# Tuning a nanobody against an archaeal UPF0033 protein

The starting design is a nanobody (VHH) modelled against a UPF0033 domain-containing protein from an uncultured archaeon.

Target sequence: MDSSPSLRPDKVVDARGIPCPGPLLRLIDEFKNLAAGDIISVYSTDEGVKVDCRAWARKSGNEFLGDFEREGYYEVAVKKIAGEM

Starting nanobody: QVQLQQSGGGLVQAGGSLRLSCAASGRILSFLPAGWFRQAPGKEREFVGGINILGDSTTYADSVRGRFTISRDDAKATVYLQMNSLKPEDTAVYYCATGFLSGSRLRESSVSIWGQGTQVTVSS

In silico complex, binder last:
């Protein structure tokens, strides 16, 4: 189980086994469908997802909620701030 | 489907300069790490340099350090390679790429998206 009980993602994207930049591209593609306040989590086996998603969230004006190590993969979570619908 | 479109390149005399451009449709490239590789005839493709998503960290191969500069223009979703003080050994097909992993460099094994390639020829 994860150690983040307050994290309840509205969307989960499973990008395990996909090399960079695939996990970030999947996040971006799904992100356009989110409403403000929604949380998306991405699962990835590529360590780069942690740095890339944090940088992307900052650059795009969204909130990076954290990165979490799981059993054999990383989970990163981003909250959508008000923006394009 | 992200596609990378390259421009620039050509023939230049040693000591000269060129700027290569790499753009993606839409604004996606403004949000991706990016880099440049090159391949001379009969040689393996080698890393030239990379830039992170924020544009505040760049890394270069030793053979080009101090002569080449990578930058990004987020408004145009374009990444540039400014090549100064060119030498005949810089002659190669240059490829832009995305696929930057964590740390300070873009690794070829991590690249998922390549540009079509641009020939640069440096005459002595």

Numbering runs sequentially along each chain, without an antibody scheme. All structures and outcomes here come from computation, and none has been measured experimentally.

The nanobody's CDR1 loop rests Ile28 and Leu32 on a hydrophobic helical patch around target Leu25. Its Phe31, with Ile53 and Leu54 of CDR2, lies along another helix carrying target Ala55, Trp56 and Lys59. That lysine hydrogen-bonds to the nanobody backbone and forms a salt bridge with framework Asp74, although framework Arg72 brings a like charge close. In CDR3, Leu101 meets target Cys20 and Gly48.

Each variant is built on the working design, the best so far, and compared with it. Mutations are always in the nanobody.

## 1. S30D

Ser30 in CDR1 hydrogen-bonds through its backbone to target Lys59. With aspartate here, predicted binding is weaker, and serine stays. The model cannot place the variant reliably. An acid near a lysine looks attractive, but the existing bond uses the backbone, and the new charge may simply disturb the loop.

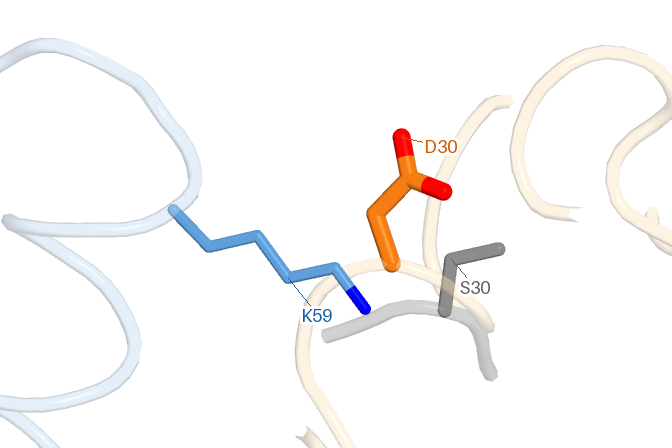
S30D beside target Lys59, with the old side chain in gray, the new one in orange and target residues in blue. In every panel, a dashed line is a polar contact in that particular model; only those that persist from model to model count as bonds in the text.

## 2. F100N

Phe100 in CDR3 has no consistent contact with the target. The asparagine variant is predicted to bind better and becomes the working design.

Asn100 hydrogen-bonds to target Asp46, so a polar amide probably suits this acidic loop residue better than an idle ring. Nearby, nanobody Leu32 trades target Leu24 for Pro21, and nanobody Leu101 leaves target Cys20.

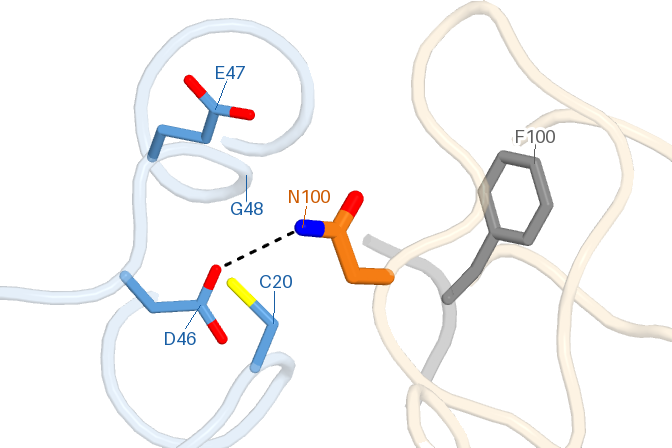
F100N with target Cys20, Asp46, Glu47 and Gly48.

## 3. L54Y

Leu54 in CDR2 lies against target Ala55, Arg58 and Lys59. Tyrosine makes predicted binding much weaker, so leucine is kept. No dependable pose emerges; the long, rigid ring may fit this helix surface less well than leucine does.

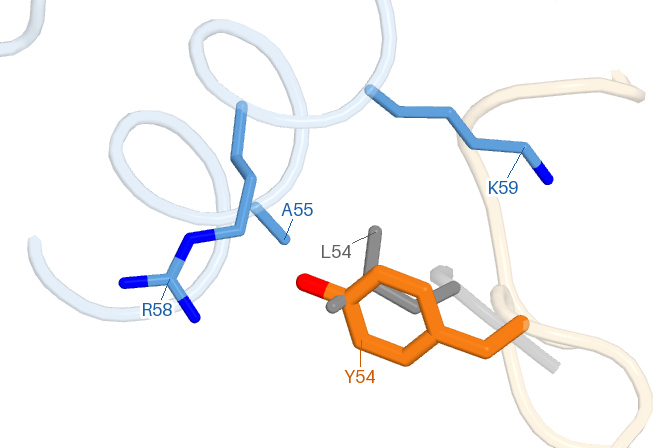
L54Y with target Ala55, Arg58 and Lys59.

## 4. P33A

Pro33 in CDR1 only grazes target Asp52. With alanine, the nanobody is predicted to bind far worse, and the mutation is dropped. Its placement is uncertain, and so faint a contact hardly explains the loss. Proline restricts the backbone and may hold CDR1 in shape.

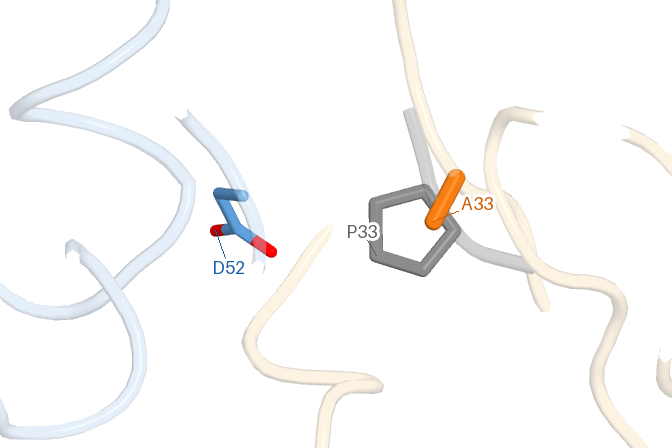
P33A near target Asp52.

## 5. P33S

The same proline, at the edge of target Asp52, now becomes serine. Predicted binding is again much weaker, with no trustworthy pose, and Pro33 remains. A hydroxyl that could bond to the aspartate offers no rescue, which fits a structural role for the proline ring.

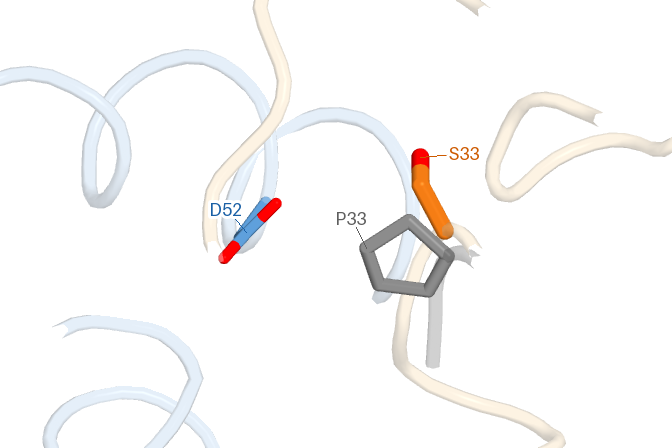
P33S near target Asp52, with the variant laid onto the earlier design's pose.

## 6. G99P and S112N

In CDR3, Gly99 brushes target Cys20 and Pro21, while Ser112 hydrogen-bonds to the backbone of that cysteine. Together the mutations give stronger predicted binding, and both enter the working design.

Pro99 only skims target Pro21, and Asn112 has no lasting contact. Nanobody Pro33 now rests on target Pro21, while nanobody Val2 leaves target Leu25. A stiffer CDR3 might explain the gain, but neither mutation can be credited alone.

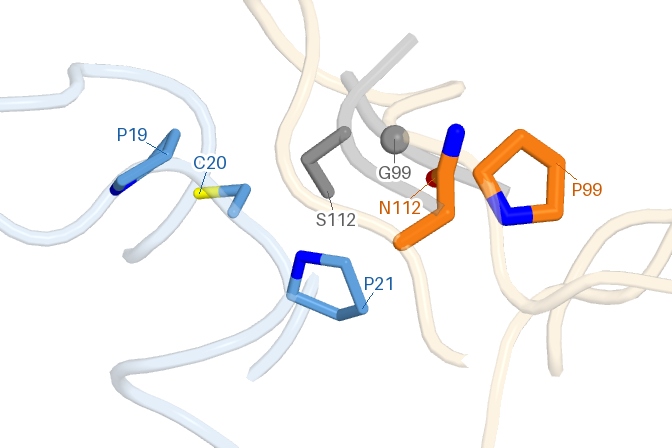
G99P and S112N with target Pro19, Cys20 and Pro21.

## 7. S102R

Ser102 in CDR3 sits against target Gly48 and Val51 and hydrogen-bonds to Asp52. The arginine variant is predicted to bind much worse and is set aside. It finds no convincing pose. Although its charge complements the aspartate, arginine is probably too large for the space serine occupies.

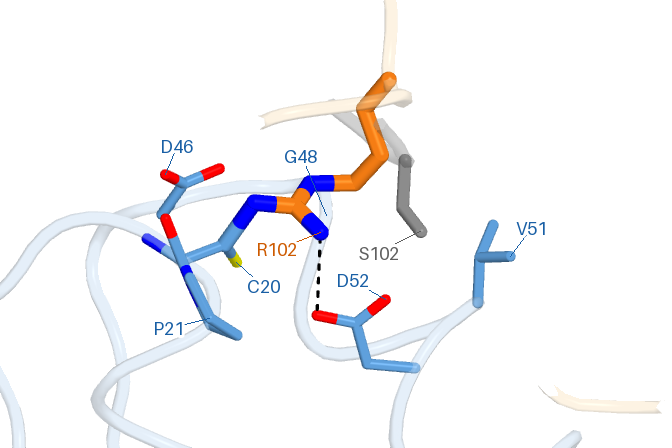
S102R with target Cys20, Pro21, Asp46, Gly48, Val51 and Asp52.

## 8. L32D

Leu32 in CDR1 contacts target Leu25. Aspartate leaves predicted binding far weaker, so the working design is unchanged. The pose becomes unreliable, plausibly because a charged group must shed water to sit against a hydrophobic patch.

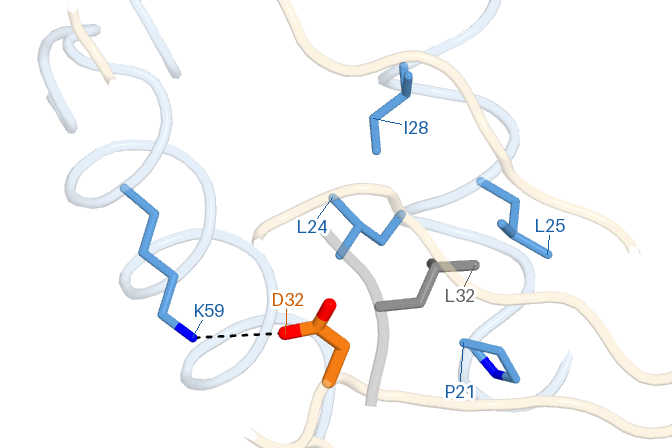
L32D with target Pro21, Leu24, Leu25, Ile28 and Lys59.

## 9. T98M and G103L

In CDR3, Thr98 lightly touches target Pro21, and Gly103 skirts target Asp46, Glu47 and Gly48. This pair is predicted to bind far worse, and neither mutation is kept. The model settles on no clear arrangement. Added bulk or lost glycine flexibility could distort the loop, but the two effects cannot be separated.

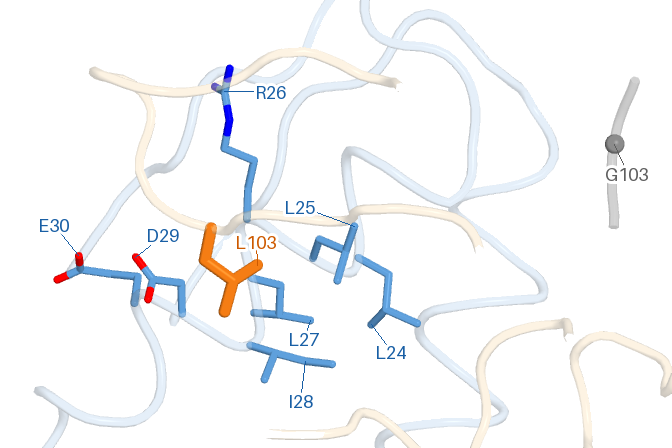
G103L with target Leu24 through Glu30, with the variant laid onto the earlier design's pose.

## 10. L32I

Leu32, still against target Leu25, changes to its isomer. Predicted binding is stronger, and isoleucine joins the working design. Ile32 touches the same target leucine, so the contacts alone do not explain the gain. Branching nearer the backbone may improve the fit or steady CDR1.

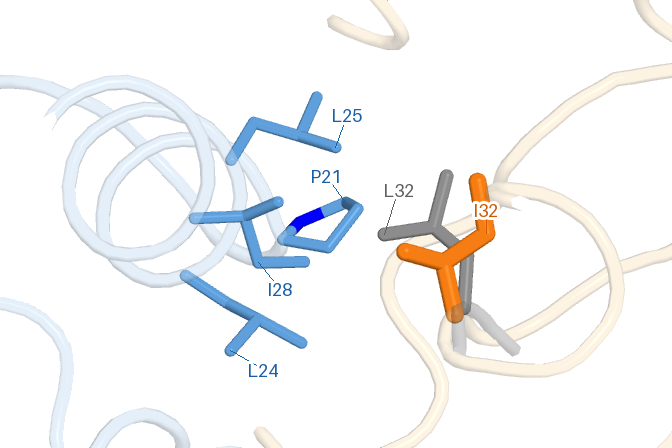
L32I with target Pro21, Leu24, Leu25 and Ile28.

## 11. I32M

Methionine next replaces that isoleucine beside target Leu25. The variant is predicted to bind much worse, so Ile32 stays. Met32 actually reaches further, touching target Pro21 and Leu24 as well as Leu25. Wider contact need not mean better fit: this site seems to prefer a compact, branched hydrophobe to a flexible chain.

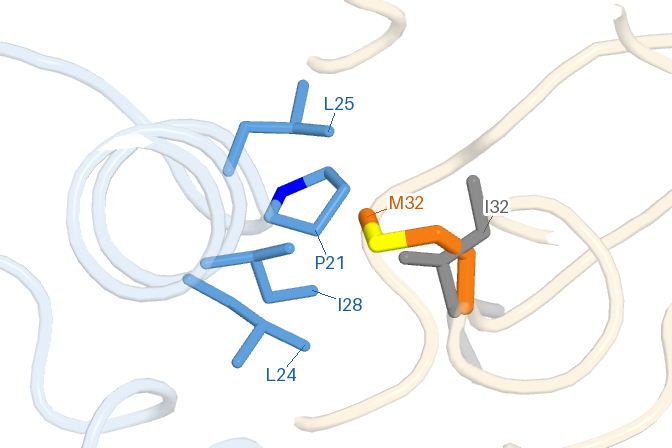
I32M with target Pro21, Leu24, Leu25 and Ile28.

## 12. S30G and F31Q

In CDR1, the Ser30 backbone bonds to target Lys59, and Phe31 lies across target Trp56, Lys59 and Ser60. Predicted binding is far weaker with both replaced, and the pair is discarded. No reliable pose results. Glycine may loosen the loop and glutamine gives up aromatic packing; either could be responsible.

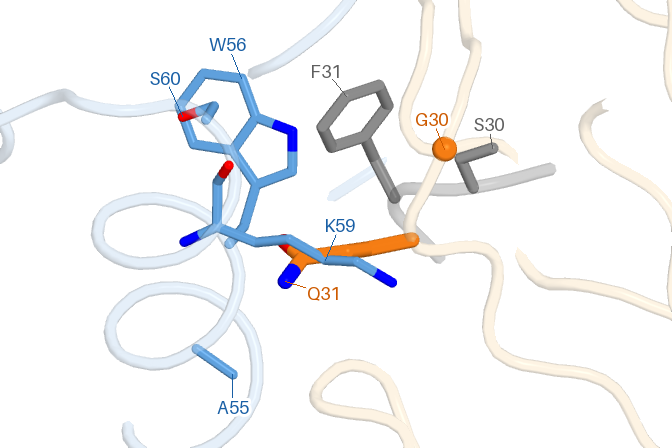
S30G and F31Q with target Ala55, Trp56, Lys59 and Ser60, with the variant laid onto the earlier design's pose.

## 13. N100F

Asn100 touches target Cys20 and hydrogen-bonds to Asp46. Restoring the original phenylalanine makes predicted binding much weaker, and asparagine is retained. The variant cannot be positioned with confidence. Phenylalanine's side chain cannot make that hydrogen bond, so this result and variant 2 both suggest that the polar contact matters.

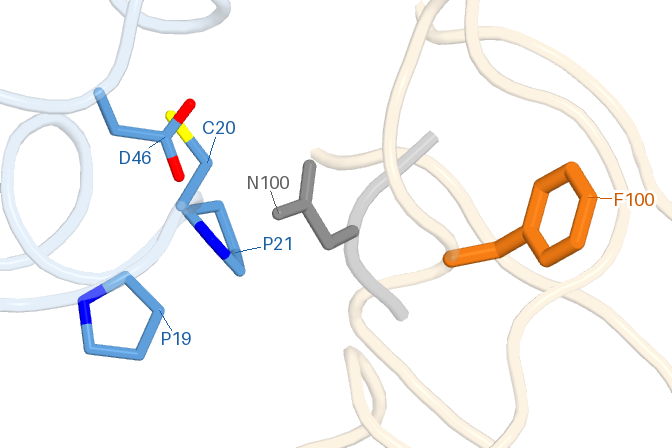
N100F with target Pro19, Cys20, Pro21 and Asp46.

## 14. P99S

Pro99 makes only glancing contact with target Pro21. With serine, the nanobody is predicted to bind far worse, so proline stays. The pose is uncertain, and the small contact explains little. Proline probably helps shape CDR3, though this comparison with serine does not show which mutation drove the gain in variant 6.

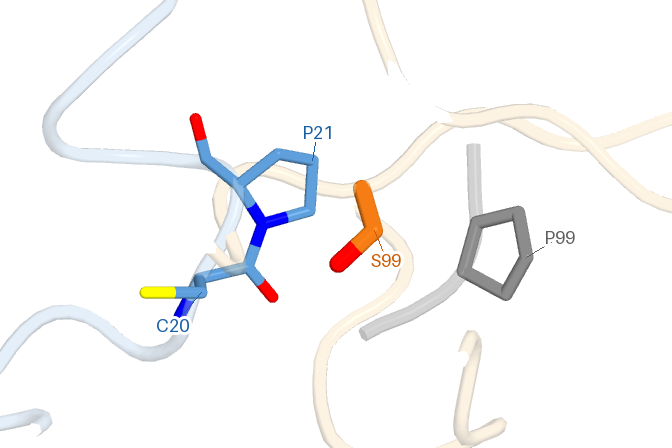
P99S near target Cys20 and Pro21, with the variant laid onto the earlier design's pose.

## 15. F31L and S102F

Phe31 covers target Trp56, Lys59 and Ser60, while Ser102 meets target Val51 and bonds to Asp52. The double mutant shows much weaker predicted binding and is not carried forward. It has no credible pose. One mutation removes an aromatic ring and the other replaces a small hydrogen-bonding group with bulk, so the cause is ambiguous.

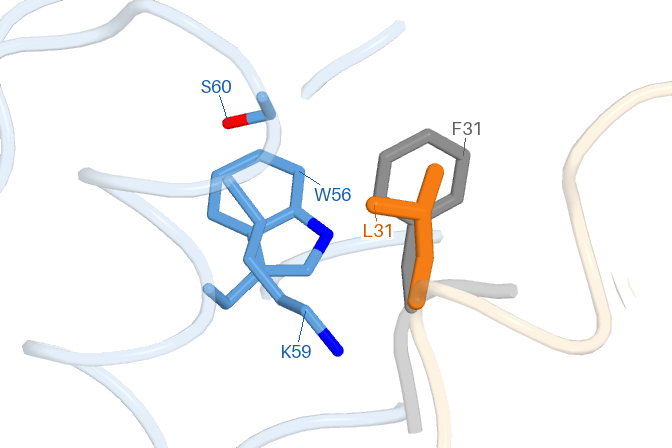
F31L with target Trp56, Lys59 and Ser60.

## 16. F31L

Here only Phe31 changes, at its site on target Trp56, Lys59 and Ser60. Leucine alone is predicted to bind far worse, and phenylalanine is kept.

Leu31 retains only target Lys59. Nanobody Leu54 also loses target Ala55, and nanobody Ser102 loses both target Val51 and its bond to Asp52. The ring therefore seems to seat the nanobody along the whole helix. Its loss could suffice to explain variant 15, leaving the effect of S102F unknown.

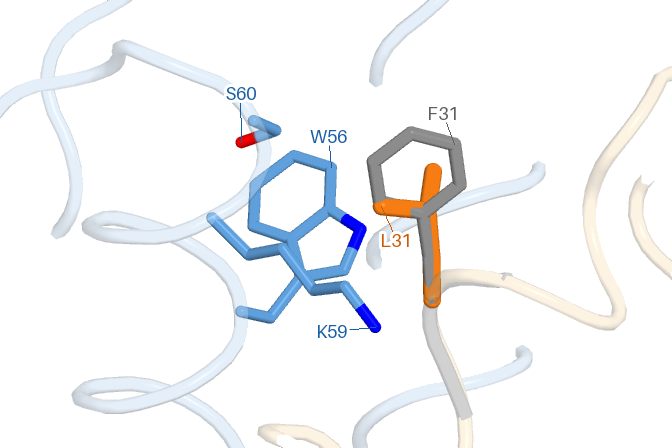
F31L as a single mutation, with target Trp56, Lys59 and Ser60.

## What this target wants from a binder

The best design overall is variant 10, carrying L32I, G99P, F100N and S112N. It is predicted to bind far better than the starting nanobody, and its interface is modelled with confidence.

Final nanobody: QVQLQQSGGGLVQAGGSLRLSCAASGRILSFIPAGWFRQAPGKEREFVGGINILGDSTTYADSVRGRFTISRDDAKATVYLQMNSLKPEDTAVYYCATPNLSGSRLRESSVNIWGQGTQVTVSS

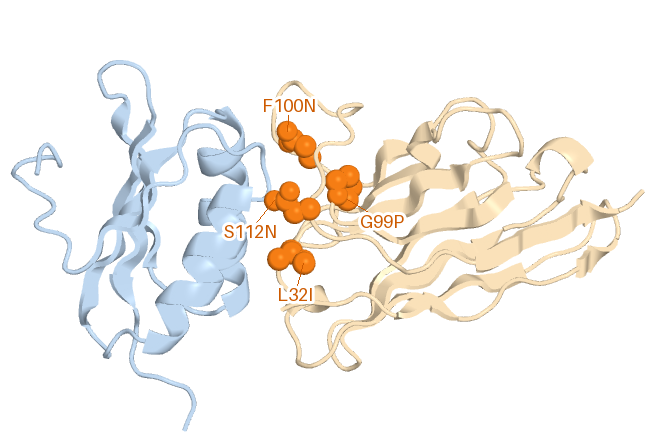
The final complex, with the target in pale blue, the nanobody in pale orange and side chains that differ from the start as orange spheres.

Along the target's Asp52 to Ser60 helix, the predictions favor an aromatic ring at nanobody position 31 against target Trp56, with aliphatic Ile53 and Leu54 of the nanobody alongside. Target Lys59 is held by the backbones of nanobody Ser30 and Ile53 and a salt bridge from Asp74. Target Leu25 favors a branched hydrophobe at position 32, with isoleucine the best tried, and also meets nanobody Ile113.

The target's acidic residues favor small, neutral hydrogen-bonding partners: nanobody Asn100 for Asp46, and Ser102 for Asp52. Prolines at nanobody positions 33 and 99, both near target Pro21, appear to preserve the loop shapes.

The predictions argue against aspartate at nanobody positions 30 or 32, methionine at 32, aromatic rings at 54 or 100, arginine at 102, and giving up Phe31 or either proline.